# Minibinder substitutions against the 2EXR domain-containing protein from Trichoderma gamsii

Target sequence: MKNFCKLPSELRSQIWLLTIDPHRTVQVRFKFVLLPDLSDGADFFEAIWDAPPALVYATSPTPVPAALHTCREARHVVAQKYERAFTGGTEPRYVWVNFDLDTISIGKSRFTWMGPEAPRIRWLKFAREMSSHYISDEQPQLRMFTNLDELTIVRHDAETSWDDSDELLYWPCPTERVWFINAETDEKISWAENQRRCDKQWETFVAQNEARGSE

Starting binder sequence: MPRKFTAEELVELLRELLRIKKEAEEEGDEEMSSMVYYLIAVIETQLEDFMDEEEIQEIEEEVENE

All structures here are computed models, and every effect on binding is an estimate from them that has not been tested in the laboratory.

## The N-terminal loop and the middle of helix 2

Problem: Is R3L, in the binder's N-terminal loop, expected to increase affinity for the target?

Solution: No; a large decrease is expected relative to the reference, meaning the best design so far, which for now is the starting binder. R3 only grazes the target's L34, L35 and P36. Leucine rests against target P36, but binder M1 loses its backbone hydrogen bonds to target D37 and S39, and binder P2 leaves D37. The new contact seems a poor trade for that anchoring, and R3 stays.

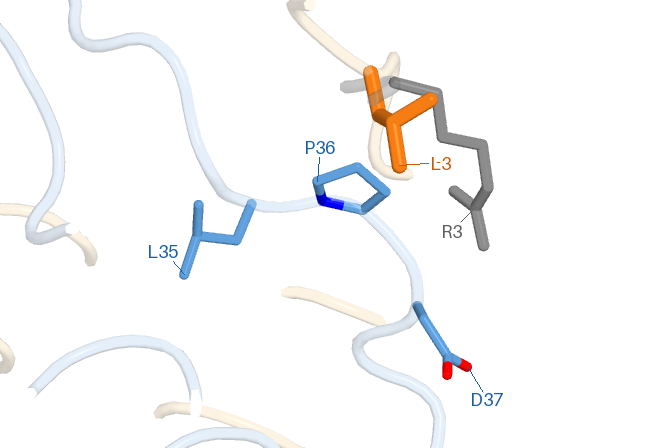
R3L near target L35, P36 and D37, with the old binder laid onto the new pose, the old side chain gray, the new one orange and target residues blue. In every panel, a dashed line is a polar contact in that particular model; only those that persist from model to model count as bonds in the text.

Problem: How does L39P, in the binder's helix 2, change affinity for the target?

Solution: It probably lowers it sharply. L39 lies against the target's F45 and I48, whereas the proline variant cannot be placed on the target with confidence. Proline lacks a backbone NH and likely distorts the helix that supplies much of the interface.

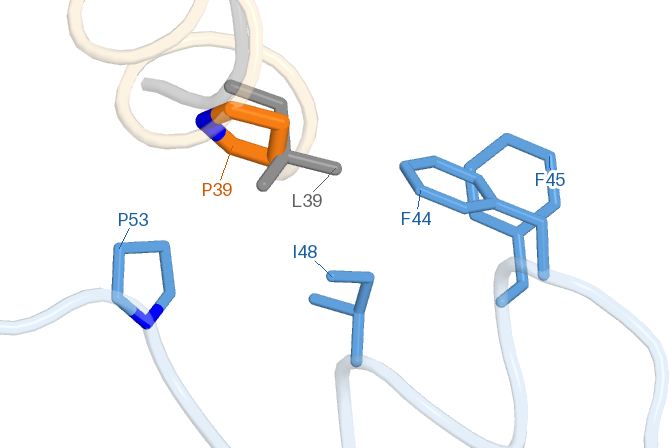
L39P laid onto the earlier design's pose, with target F44, F45, I48 and P53.

Problem: Is the Y37F variant, also in helix 2, predicted to strengthen or weaken binding?

Solution: It is predicted to weaken it greatly. Y37 leans on the target's H133, and with phenylalanine no reliable bound arrangement emerges. Only a hydroxyl is removed, so that group may matter, but the reference shows no hydrogen bond from it to the target. The contacts leave the loss unexplained.

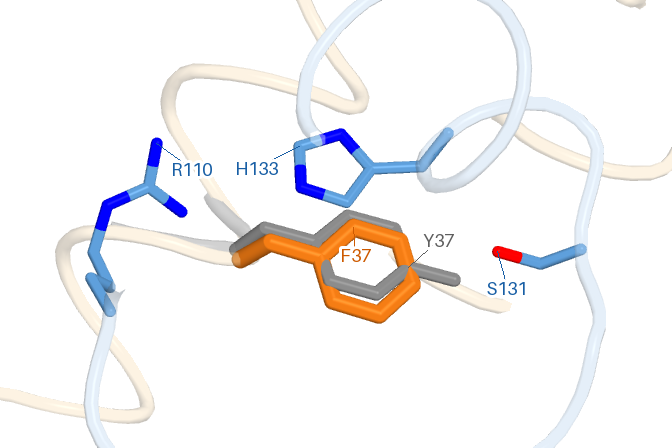
Y37F with target R110, S131 and H133.

Problem: If we make L39Y, do we lose predicted affinity?

Solution: Yes, predicted affinity falls. Tyrosine keeps target I48 and reaches W49 and P53, but gives up F45. Binder E48 gains a salt bridge to target R29, while the binder's N-terminal loop loses contacts with target L35, D37 and S39. The larger ring may shift the binder enough to loosen that loop.

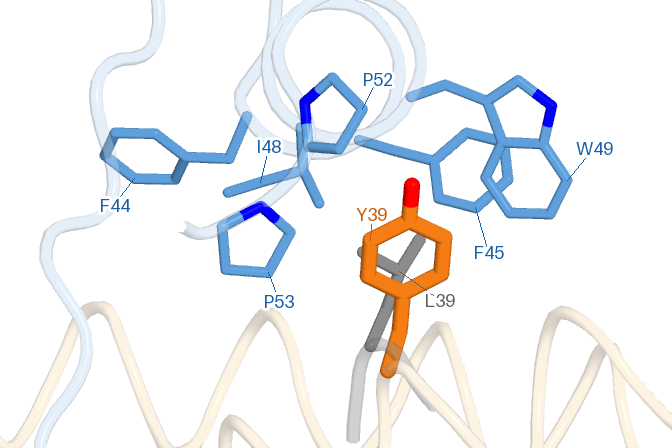
L39Y among target F45, I48, W49 and P53.

Problem: Does V42Y, in helix 2, hurt modelled binding?

Solution: Yes, it is predicted to hurt badly. V42 nestles against the target's F32 and P53, and the tyrosine variant yields no dependable complex. A site suited to compact valine probably has no room for an aromatic ring.

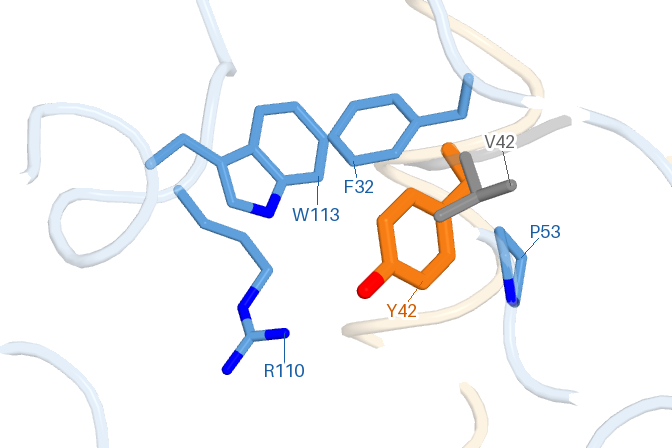
V42Y with target F32, P53, R110 and W113.

Problem: Is R3M expected to increase the binder's affinity?

Solution: No; a decrease is expected. Methionine makes no lasting target contact. As with leucine here, binder M1 loses its hydrogen bonds to target D37 and S39, and binder P2 slips off D37. Arginine may help position the loop despite scarcely touching the target itself.

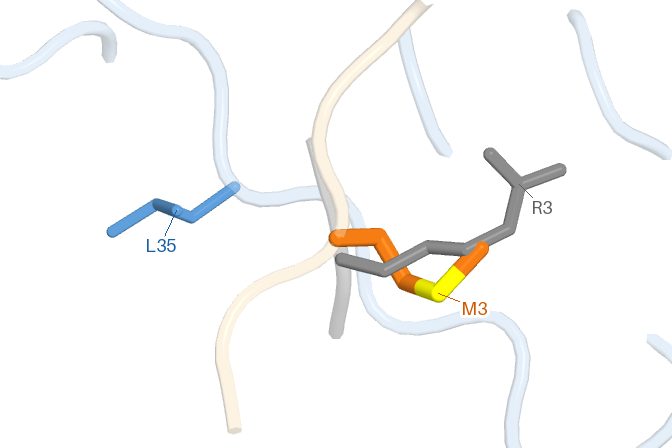
R3M near target L35.

Problem: How does L39E change affinity for the target?

Solution: It probably lowers it. Glutamate touches target W49 in place of F45 and I48, bringing a charge to a hydrophobic patch, where it is likely unwelcome. Binder F5, E9 and L13 gain contacts on that patch, but binder P2 and K4 lose target D37 and L35, respectively. The reference keeps L39 and is still the starting binder.

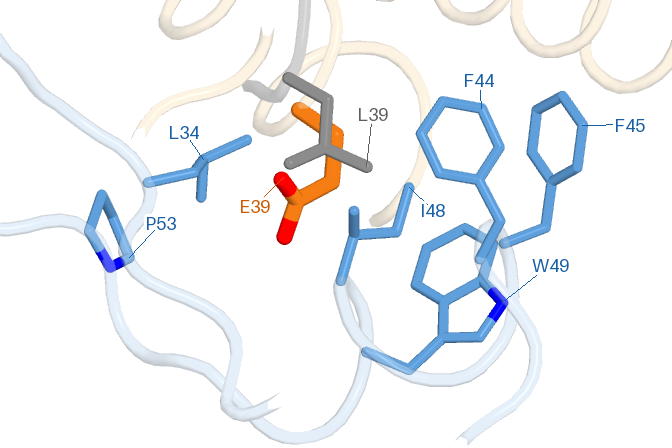
L39E among target F45, I48, W49 and P53.

## The N-terminal loop and the start of helix 1

Problem: Is the K4Q variant predicted to strengthen or weaken binding?

Solution: It is predicted to weaken it. K4 lies along the target's L35, whereas glutamine finds no consistent partner. Binder M1 and P2 also let go of target D37, and M1 of S39, although helix 2 gains contacts with target P53 and W113. Lysine's longer hydrocarbon stem may help hold the loop in place.

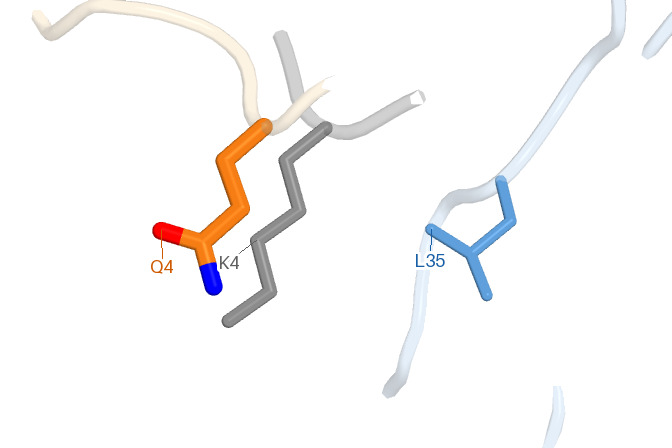
K4Q near target L35.

Problem: If we make F5L, in the same loop, do we lose predicted affinity?

Solution: No, we are predicted to gain it. F5 touches the target's L34 and P36, while leucine keeps P36 and reaches F44 and I48. Binder R3 gains a backbone-to-backbone hydrogen bond with target P36, and binder L13 settles against target F45 and I48. Binder L17 and I20 leave target F45, and binder K4 leaves target L35. The smaller, branched side chain appears to seat the loop better against the target's hydrophobic helix. F5L is carried forward in the new reference.

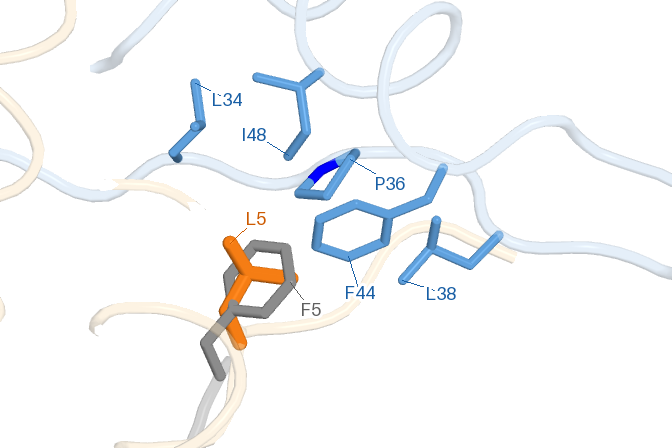
F5L with target L34, P36, F44 and I48.

Problem: Does E9L, in the binder's helix 1, hurt modelled binding?

Solution: Yes, the predicted damage is large. In the current reference E9 rests against the target's F44, but leucine makes no stable target contact. Binder L5 also loses F44, and binder L17 and I20 replace L13 at target F45. This suggests that part of the arrangement gained with F5L comes undone, so E9 stays.

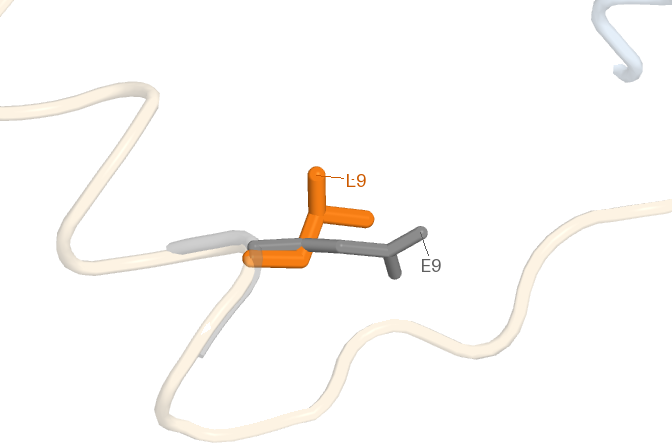
E9L, with the old binder laid onto the new pose and no target residue close enough to be drawn.

Problem: Is P2S, near the binder's N-terminus, expected to increase affinity?

Solution: No; essentially no change is expected. P2 touches the target's L35 and D37. Serine gives up D37 but stays against L35 and hydrogen bonds to its backbone, while binder V42 and I43 pick up target L34. These changes seem to balance, and the reference retains proline.

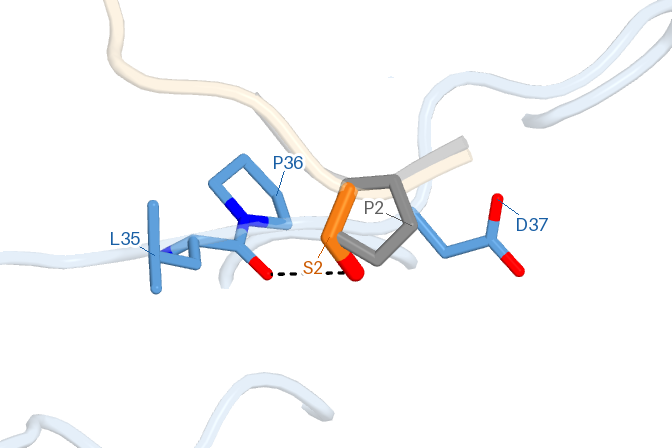
P2S with target L35, P36 and D37.

Problem: How does L5M change affinity for the target?

Solution: It probably lowers it substantially. Methionine preserves the contacts with target P36 and I48 but misses F44. Binder K4 also loses target V33, and binder T45 loses target K31. Since neither methionine nor phenylalanine reaches F44 from here, leucine's shape may matter more than hydrophobicity alone. L5 remains.

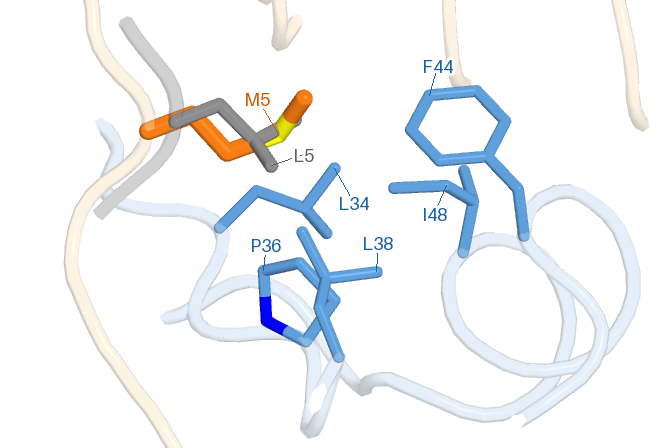
L5M with target P36, F44 and I48.

## The flanks of helices 2 and 1

Problem: Is the Y38Q variant, in helix 2, predicted to strengthen or weaken binding?

Solution: It is predicted to strengthen it. Y38 contacts the target's P53 and R110. Glutamine keeps only R110, and the neighboring binder L39 gains target L34. A slimmer polar side chain may suit the arginine's surroundings and let the helix settle, though the contacts explain this only in part. The reference now carries F5L+Y38Q.

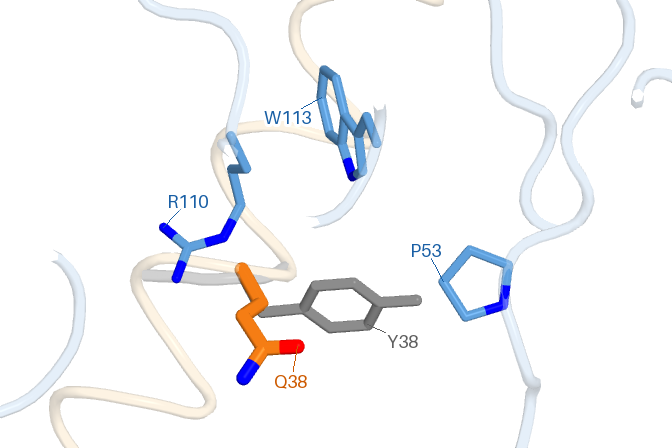
Y38Q with target P53, R110 and W113.

Problem: If we make S33R, in helix 2, do we lose predicted affinity?

Solution: No, predicted affinity stays about the same. S33 just brushes the target's H133. Arginine lies against target S132 and H133, hydrogen bonds to S132 and forms a salt bridge with D137. Meanwhile, binder S34 loses its own hydrogen bond to D137, so one polar interaction may simply replace another. The substitution is not kept.

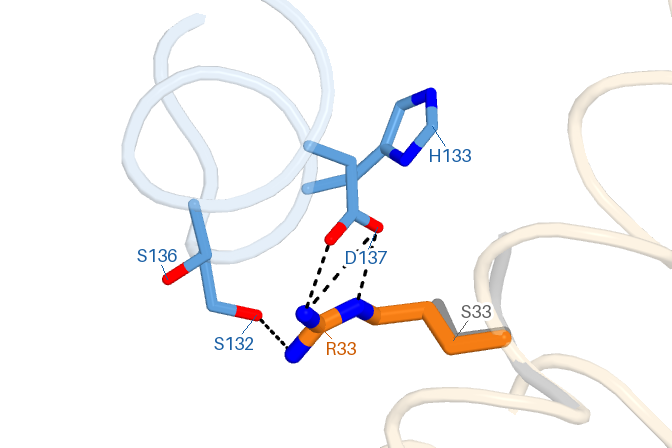
S33R with target S132, H133, S136 and D137.

Problem: Does E12R, in helix 1, hurt modelled binding?

Solution: No, predicted binding is essentially unchanged. Neither glutamate nor arginine holds a contact with the target, which probably explains why reversing the charge matters so little. The reference keeps E12.

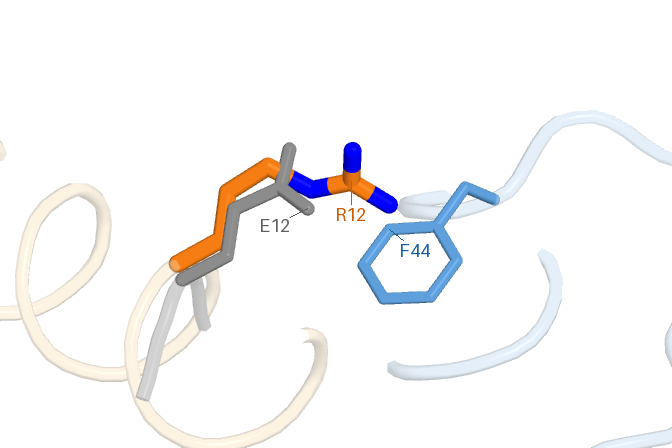
E12R near target F44.

## The interface as a whole

The best design is F5L+Y38Q. It has a confidently modelled interface and is predicted to bind far better than the starting binder.

Final binder sequence: MPRKLTAEELVELLRELLRIKKEAEEEGDEEMSSMVYQLIAVIETQLEDFMDEEEIQEIEEEVENE

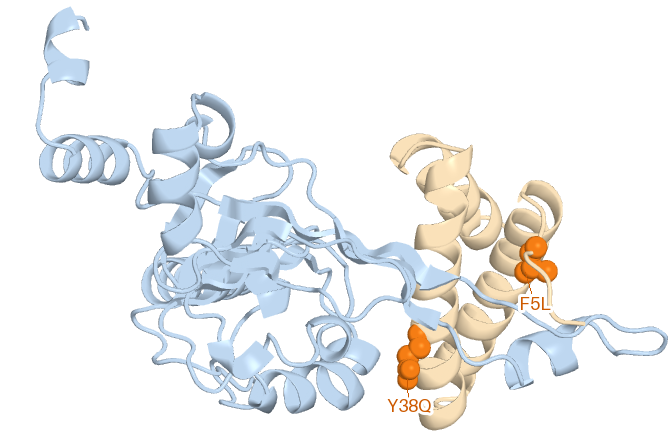
The whole final complex, with the target pale blue, the binder pale orange and the side chains that differ from the start as orange spheres.

The predictions favor a binder that covers the target's hydrophobic F44, F45, I48 and W49 with well-fitted side chains. Leucine is preferred at binder position 5, against target P36 and F44, and at position 39, which ends up against target L34 and W49. Binder L13, E16, L17, M32 and M35 complete this surface in the model, although they were never varied.

Along helix 2, the predictions favor compact valine at position 42 against target F32 and P53, tyrosine at 37 against target H133, and polar glutamine at 38 beside target R110. Binder A41 and T45 meet target W113, T45 and Q46 hydrogen bond to the backbone of the target's F32 and L34, respectively, and binder D49 pairs with target K31. These contacts also come from positions that were not varied.

At the binder's N-terminal end, the models favor keeping R3, K4 and E9, apparently to hold the loop along target V33 to D37 and keep L5 against target F44. Binder positions 2, 12 and 33 tolerate the substitutions tried, with no predicted gain.

The predictions argue against proline, glutamate or tyrosine at binder position 39, a bulky ring at 42, and removing the hydroxyl at 37. They also disfavor methionine or phenylalanine at 5 and the hydrophobic replacements tried at 3 and 9. On this target, a new contact is not enough to raise predicted affinity, and it has to be weighed against what the rest of the binder gives up.